# Designing an antibody against a bacterial metallothionein

The target is a prokaryotic metallothionein, a small metal-binding protein. The binder is an antibody Fv, made of VH and VL chains.

Target sequence: MPQCDQCGNDYANLMTIEKNGQRYGFDCFECAIEKMAPRCAVCSTRVIGHGMETDDAIYCCDHCARRAGADARA

Starting design: VH: QVQLVESGAEVKKPGSSVKVSCKASGGLFGIPLVSWVRQAPGQGPEWMGGIAVDLQKPKYAPKFQGRVTITADDFAGTVYMELSSLRSEDTAMYYCAKLGFLGDGLVLDVWGKGTTVTVSS VL: QSVLTQPPSVSAAPGQKVTISCSGSSSNIGAYPVSWYQQLPGTAPKLLIYDNNKRPSGIPDRFSGSKSGTSATLGITGLQTGDEADYYCGTEEENLKFTVVFGGGTKLTVL

Predicted structure:
């Protein structure tokens, strides 16, 4: 029986997520988010939506990107 | 609090390569930036490079560009640093560290214990 | 040569005060917040001061920092023998994102 990569629960119908050529299996979205959601490089909040991705890092919002000097406008 | 542990000490010959690993307690998810810093005996720390883990995008200090390769394995919770074409001047303590912001400043707030690489003939 | 300049050593008696300077340029200290690291003998560096003058949790208030222009200063009052360590300043450098440049270090001896 395959196991969730976050909580270890045995579950026949794992949701599969592939990131960077690696496959992960989860029994629910909460486990997937807990395991894999990136964190803002500035404030450490989980980035569940689009966020702000630059060449340097992922941020939760434009405000945090500007604090880091990753100015997408200038 | 994340803990970082580097692989064991290495003794290498000139011209060879070394690959040091850094394992993060609880994995690499949630650690956006990891750096490698070295410190030769009696010297200050020297930033070698780092990696934006979620993007799999390394950056290297100009001094080490072409000799250093930094990679991350999210699943294994491990960052690697490989330094090639070793010279005696590369004898140093090598640290991995978490790079992040506190207030408006960028700092290395969590350091591994370090591992020694000795290059001798 | 390190990017930031520190005196190689300083010393003072227990209970006294000492300052450690860190000199840079407009492209580093002049533009970005300064951090300080303490490295006790045989250990990894530890963050001591961030954001020029703020202390992480667990760092006593006898450690202080300041910045003026292109220079920064670490102050230590009430010196203890356990303060014998190497001290390093660090900051960012213009056009080198997500990097830290360091001083050469200052050895503090408590006599």
């Amino acid at each position: 029986m395959p196991q969730c990569d976050q909580c270890g629960n045995d579950y026949a119908n794992l949701m599969t997520i592939e990131k960077n050529g690696q496959r992960y299996g989860f029994d629910c979205f909460e486990c997937a988010i807990e395991k894999m959601a990136p964190r803002c490089a500035v404030c450490s909040t989980r980035v569940i939506g689009h966020g702000m991705e630059t060449d340097d890092a992922i941020y939760c919002c434009d405000h945090c990107a500007r604090r880091a000097g990753a100015d997408a406008r200038a | 609090q994340v803990q970082l542990v580097e692989s064991g000490a290495e003794v290498k010959k000139p011209g060879s390569s070394v690959k040091v690993s850094c394992k993060a307690s609880g994995g690499l998810f949630g650690i956006p930036l990891v750096s490698w810093v070295r410190q030769a005996p009696g010297q200050g720390p020297e930033w070698m490079g780092g990696i934006a883990v979620d993007l799999q995008k390394p950056k290297y200090a100009p001094k080490f560009q072409g000799r250093v390769t930094i990679t991350a394995d999210d699943f294994a919770g491990t960052v690697y640093m490989e330094l090639s074409s070793l010279r005696s001047e590369d004898t140093a303590m090598y640290y991995c560290a978490k790079l992040g912001f506190l207030g408006d400043g960028l700092v290395l707030d969590v350091w591994g214990k370090g591992t020694t690489v000795t290059v001798s003939s | 040569q390190s990017v930031l300049t520190q005196p190689p050593s300083v010393s003072a008696a227990p209970g006294q005060k000492v300052t450690i300077s860190c000199s840079g340029s407009s492209s580093n200290i002049g533009a970005y917040p300064v951090s300080w690291y303490q490295q006790l003998p045989g250990t990894a560096p530890k963050l001591l001061i961030y954001d020029n003058n703020k202390r992480p949790s667990g760092i006593p208030d006898r450690f202080s920092g300041s910045k003026s222009g292109t220079s920064a200063t670490l102050g230590i009052t009430g010196l203890q023998t356990g303060d014998e360590a190497d001290y390093y300043c660090g900051t960012e450098e213009e056009n080198l994102k997500f990097t830290v440049v360091f001083g050469g270090g200052t050895k503090l001896t408590v006599l």

The site spans strands bearing Lys19 and Ile58, a loop from Ala37 to Val42, an acidic turn at Asp55 and Asp56, and a helix bearing Arg67. Binder residues are marked VH or VL and numbered sequentially along each chain; unmarked residues are the target's.

All structures and binding effects here are model predictions, not experimental findings. Each mutant is made from, and compared with, the best design so far.

## CDR-H2 and neighbouring loops

Does VH Asp54→Trp make binding tighter, looser or the same?

Result: Much tighter, by prediction. The aspartate formed a salt bridge with Lys19 and touched Pro38. Tryptophan lies against Lys19, Pro38 and Ile58, hydrogen-bonds to Glu53, and bonds to Lys19 through its backbone. Covering this largely nonpolar surface probably outweighs the lost charge pair. The substitution is kept.

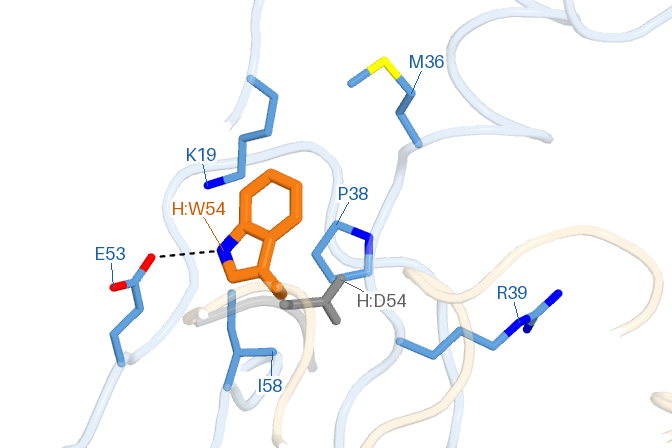
VH Asp54→Trp near Lys19, Pro38, Glu53 and Ile58, with the old side chain gray, the new one orange and target residues blue. Each close-up shows one of several predicted models, with close polar atoms joined by dashes; the text follows the consensus of the predictions, so the two can differ.

What is the expected effect of VH Phe29→Ser, Leu55→His and Gln56→Thr with VL Lys97→Thr?

Result: Binding is expected to diminish greatly. VH Phe29 had rested on Lys19 and Met36, VH Leu55 on Glu53 and Ala57, and VH Gln56 on Asn20, while VL Lys97 grazed Asp56. The mutant cannot be placed reliably, so the cause is unresolved.

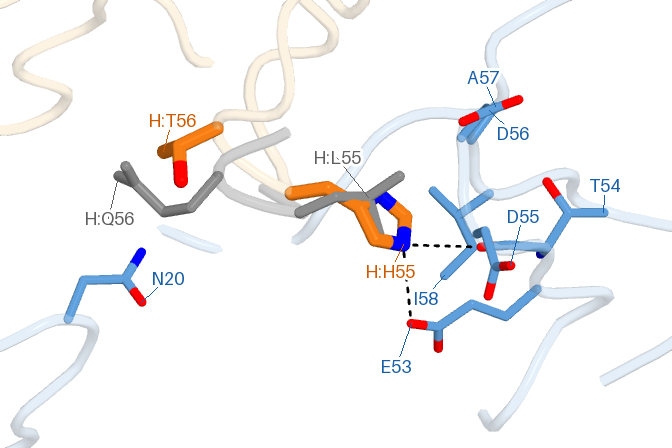
VH Leu55→His and Gln56→Thr near Asn20, Glu53 and Ala57.

## CDR-H1, CDR-H3 and CDR-L1

How does VH Gly30→Val affect recognition of the target?

Result: Predicted recognition looks essentially the same. Glycine only brushed Ala37 and Arg39. Valine settles against Arg39, but this nonpolar contact apparently adds little, and it is not kept.

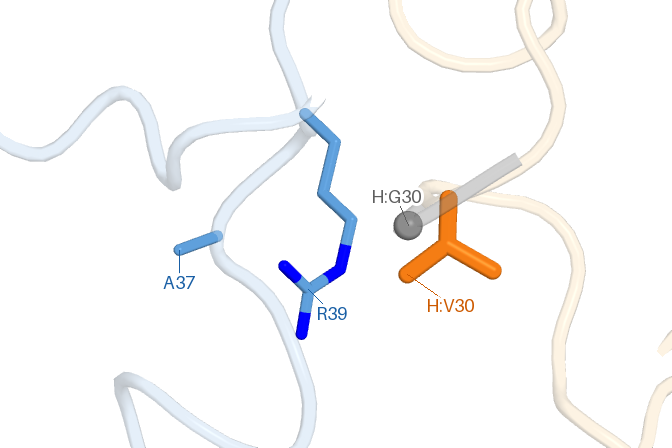
VH Gly30→Val beside Ala37 and Arg39.

Consider VH Phe29→Ser, Val53→Ala, Phe101→Asp and Asp104→Lys. Do they raise, lower or preserve binding?

Result: They lower predicted binding sharply, leaving no dependable bound structure. VH Phe101 had covered Ala41, Val42 and Ala68, and VH Asp104 had paired with Arg67. A charge on that nonpolar patch and a lysine facing arginine are plausible liabilities, though neither is tested alone.

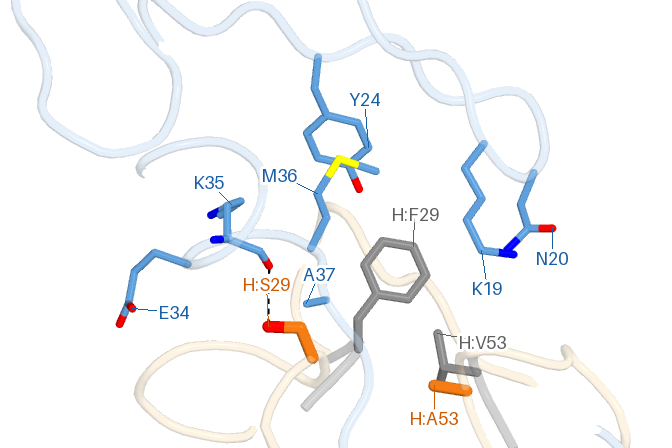
VH Phe29→Ser and Val53→Ala near Lys19, Asn20 and Met36.

Does VL Tyr32→Asn improve binding?

Result: No, it is predicted to be roughly neutral. Neither side chain makes lasting contact with the target, which probably explains the indifference. Tyrosine stays.

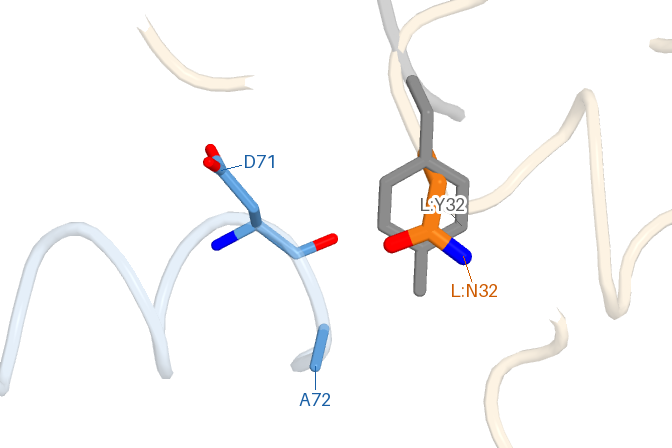
VL Tyr32→Asn with Asp71 and Ala72.

Is binding tighter, looser or the same with VH Phe101→Val and Gly103→Asp?

Result: Looser, in the model. VH Asp103 keeps glycine's backbone hydrogen bond to Arg67 and adds a salt bridge. VH Val101, however, holds only Val42, giving up Ala41 and Ala68. The new charge pair may not repay the lost ring.

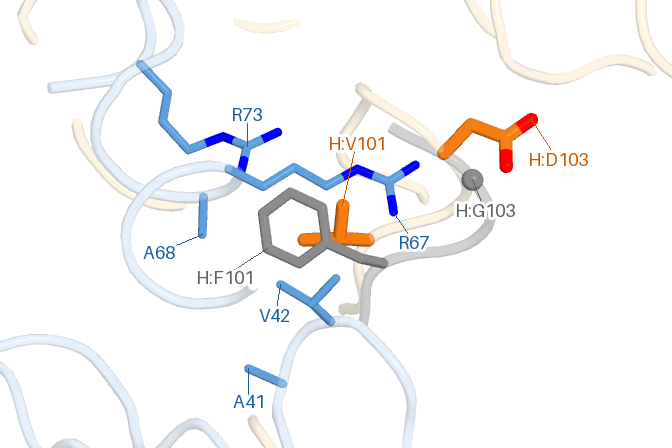
VH Phe101→Val and Gly103→Asp near Ala41, Val42, Arg67 and Ala68.

## Around the Arg39 loop and the acidic turn

What effect is expected from VH Gly30→Asn with Ala52→Tyr?

Result: Binding is expected to be greatly enhanced. VH Asn30 hydrogen-bonds to Arg39, which glycine hardly reached. Where alanine grazed Asp56, VH Tyr52 lies against Ala41, Ala57 and Ile58 and hydrogen-bonds to the Arg39 backbone. A ring with a polar tip seems well suited to this hollow, although the two contributions cannot be separated. Both are carried forward.

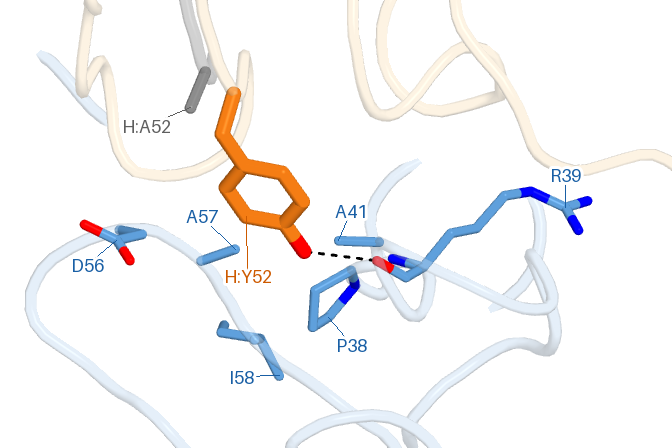
VH Ala52→Tyr among Arg39, Ala41, Ala57 and Ile58.

How is recognition affected by VH Tyr52→Asn, Trp54→Asp and Gly105→Asp with VL Phe98→Tyr?

Result: Predicted recognition suffers badly, and no trustworthy complex emerges. Both VH rings that met Ile58 give way to short polar groups, a likely cost. The effects of altering VL Phe98, which lay on Ala41, Ala57, Tyr59 and Ala68, and VH Gly105, near Arg67, are unknown.

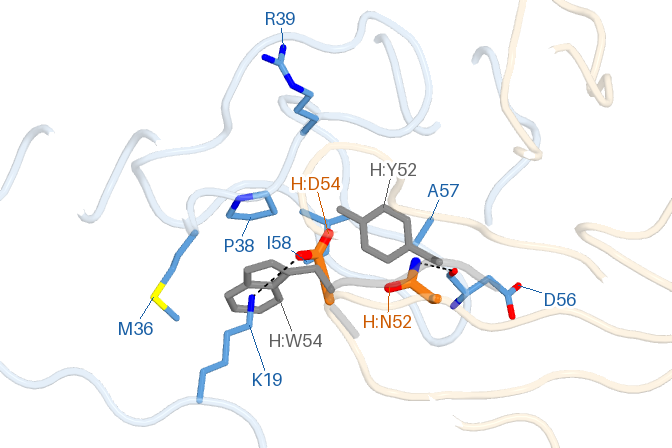
VH Trp54→Asp and Tyr52→Asn near Lys19, Pro38, Arg39 and Ile58.

Consider VH Gln56→Arg with VL Lys97→Arg. Is binding raised, lowered or preserved?

Result: The model has it preserved. VH Arg56 meets Asn20 more fully. VL Arg97 extends lysine's salt bridge with Asp56 to include Asp55, and lies along Ala68 to Ala70. The added contacts bring no evident benefit, and the pair is set aside.

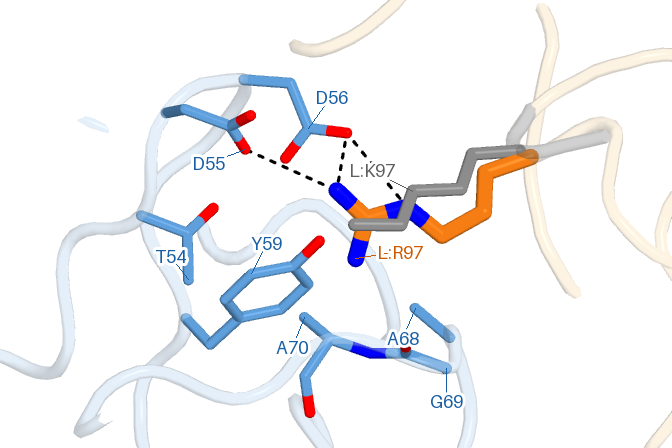
VL Lys97→Arg near Asp55, Asp56, Ala68 and Gly69.

Do VH Asn30→Asp, Tyr52→Asn, Trp54→Asp and Gln56→Gly improve binding?

Result: No, they make predicted binding far worse. VH Asp30 forms salt bridges with Arg39 and Arg46, and VH Asp54 with Lys19, while VH Gly56 still skims Asn20. But Ile58 loses both rings, and the hydrogen bonds to the Met36 and Arg39 backbones vanish. Charge pairing seems a poor replacement for that close fit.

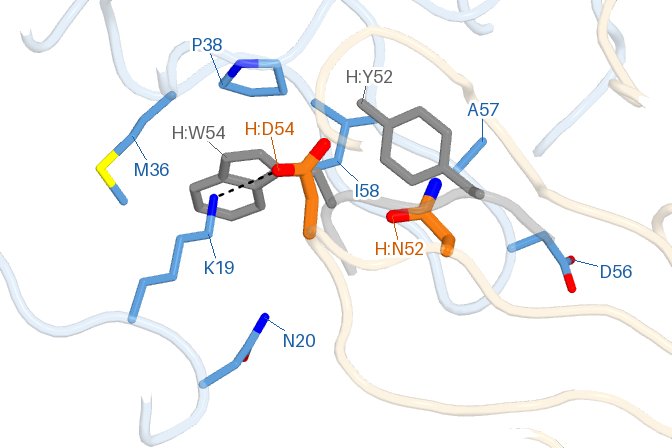
VH Trp54→Asp and Tyr52→Asn near Lys19, Met36, Asp56 and Ile58.

Is binding tighter, looser or the same with VH Trp54→Leu and Phe101→Leu plus VL Glu92→Asp and Phe98→Gly?

Result: Far looser, by prediction, with the binder's position uncertain. Rings disappear from beside Pro38, Val42 and Tyr59, and the acid that paired with Arg67 is shortened. Lost surface coverage is a reasonable suspect, but no single substitution can be blamed.

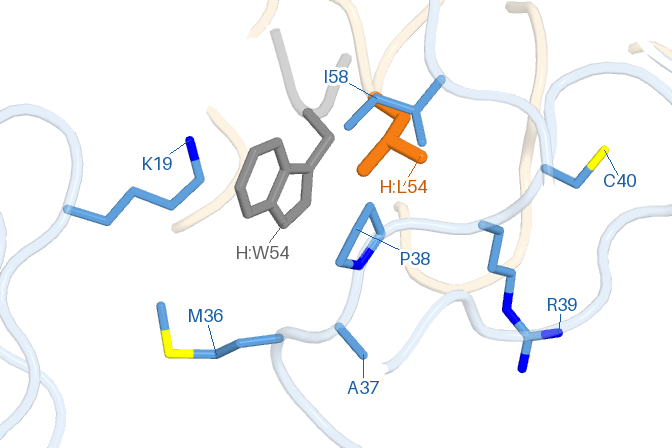
VH Trp54→Leu, laid onto the earlier design's pose, near Lys19, Pro38 and Ile58.

## CDR-H3 and the surrounding loops

What is the expected effect of VH Phe101→Tyr?

Result: It is expected to have essentially no effect. Both rings rest on Val42 and Arg67, and the hydroxyl finds no steady partner. Phenylalanine stays.

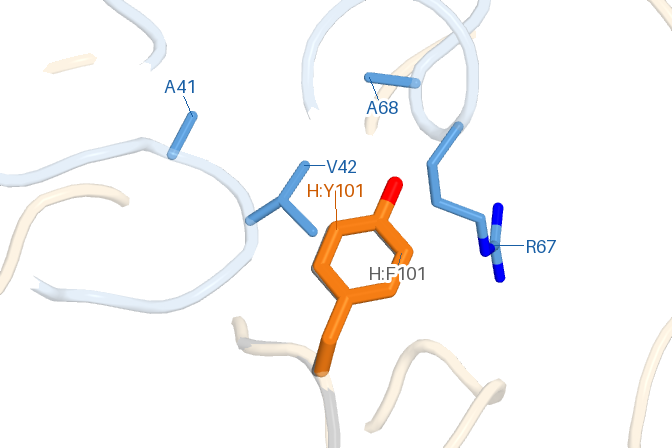
VH Phe101→Tyr beside Val42 and Arg67.

What happens to recognition with VH Pro32→Val, Leu55→Tyr, Phe101→Leu and Asp104→Gly?

Result: Predicted recognition suffers severely. The original residues met, in order, Arg39, the Glu53–Ile58 stretch, Val42 and Arg67. Tyrosine may crowd leucine's space, and the proline and glycine changes could loosen the loops, but without a credible bound structure these remain guesses.

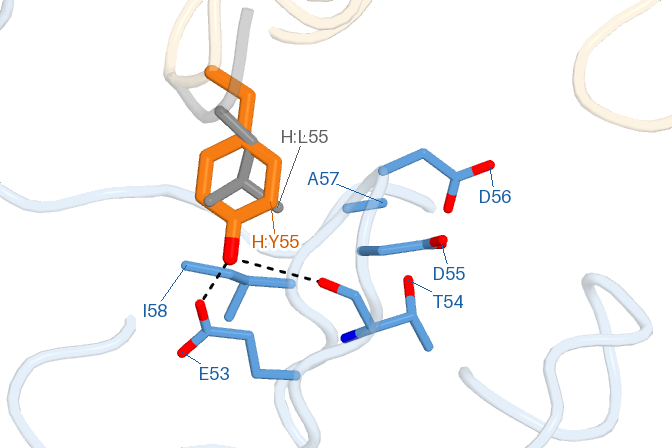
VH Leu55→Tyr near Glu53, Ala57 and Ile58.

Consider VH Tyr52→Gln, Trp54→Phe and Gly105→Gln with VL Glu92→Trp. Do they raise, lower or preserve binding?

Result: They lower it greatly in the model. VH Gln52 only skims Ala57 and Ile58 and loses the Arg39 bond. VH Phe54 keeps most of tryptophan's contacts but, having no ring NH, cannot bond to the Met36 backbone. VL Trp92 forfeits the Arg67 salt bridge, and VH Gln105 makes no lasting contact. These losses may well add up.

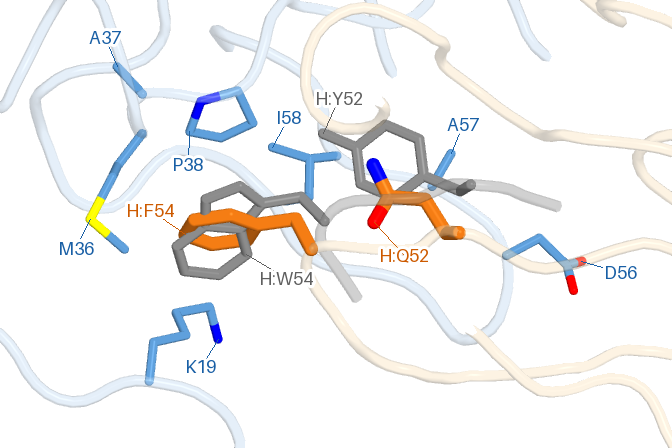
VH Trp54→Phe and Tyr52→Gln near Met36, Pro38, Ala57 and Ile58.

Do VH Phe29→Leu, Tyr52→Phe and Leu106→Ile with VL Tyr32→Gly improve binding?

Result: No, predicted binding is much worse. VH Phe52 loses Arg39, Ala41 and Ile58, resting instead on Asp56 and Ala57, which suggests that the hydroxyl anchors the ring. However, VH Leu29 also loses Lys19 and Lys35, and the other substitutions remove faint contacts with Arg67, so the cause is not isolated.

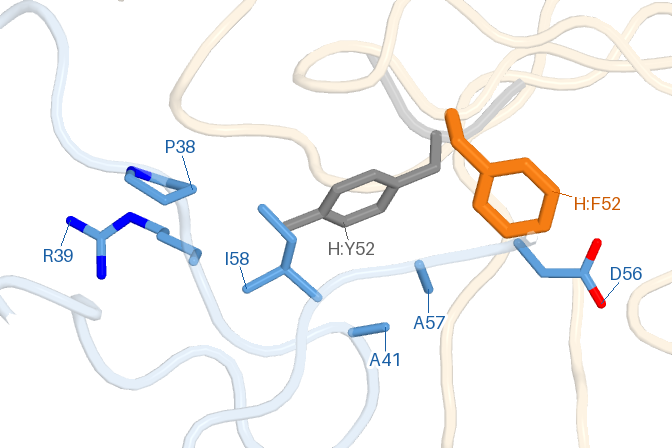
VH Tyr52→Phe near Arg39, Ala41, Asp56 and Ile58.

Is binding tighter, looser or the same with VH Phe29→Ser, Gln56→Arg and Phe101→Tyr plus VL Lys97→Leu?

Result: Tighter, by prediction. VH Ser29 gives up Lys19 and Met36, keeps Lys35 and gains a backbone hydrogen bond to Arg39, while framework VH Asp74 now pairs with Lys19. VL Leu97 trades the Asp56 salt bridge for close contact with Asp56 and Ala68. VH Arg56 meets Asn20 and VH Tyr101 holds Val42. These last two appeared in neutral mutants, hinting that the gain lies elsewhere, though none is isolated here. Serine's presence also shows that it need not have caused the earlier losses. All four are kept.

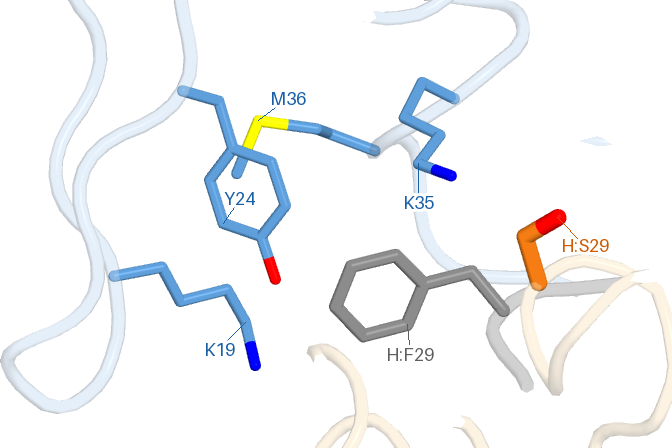
VH Phe29→Ser near Lys19, Lys35 and Met36.

## What this target wants

That last mutant is the best overall, predicted to bind far better than the starting design.

Final design: VH: QVQLVESGAEVKKPGSSVKVSCKASGGLSNIPLVSWVRQAPGQGPEWMGGIYVWLRKPKYAPKFQGRVTITADDFAGTVYMELSSLRSEDTAMYYCAKLGYLGDGLVLDVWGKGTTVTVSS VL: QSVLTQPPSVSAAPGQKVTISCSGSSSNIGAYPVSWYQQLPGTAPKLLIYDNNKRPSGIPDRFSGSKSGTSATLGITGLQTGDEADYYCGTEEENLLFTVVFGGGTKLTVL

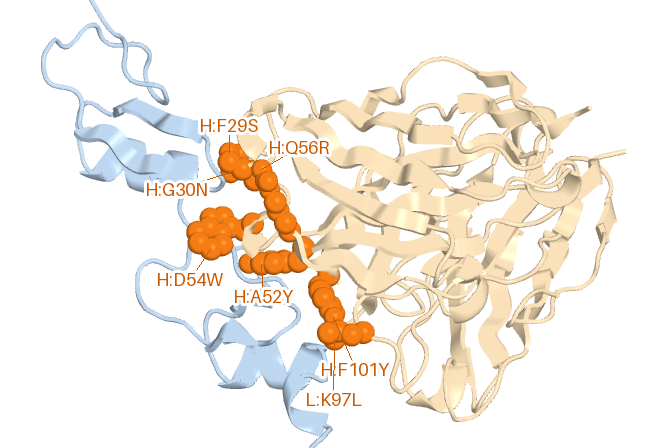
The whole final complex, with the target pale blue, the binder pale orange and side chains that differ from the start as orange spheres.

The predictions favor large aromatics that also donate hydrogen bonds in CDR-H2: VH Trp54 across Lys19, Pro38 and Ile58, and VH Tyr52 between Ala41 and Ile58, reaching the Arg39 backbone. Tryptophan has the clearest support, having been tested alone.

Around this core, they favor small polar residues at VH 29 and 30 facing Arg39, and phenylalanine or tyrosine at VH 101 over Val42. VH Leu55 on Ala57 and Ile58 and VL Phe98 on Tyr59 supply further nonpolar contact, while VH Lys59 and Asp104 pair with Asp56 and Arg67; none of these was varied alone. VL 97 needs no positive charge.

The predictions argue against shrinking the interface rings or trading them for salt bridges: every mutant that replaced VH Tyr52 or Trp54, or removed the ring at VH 101, fared worse, though always alongside other substitutions.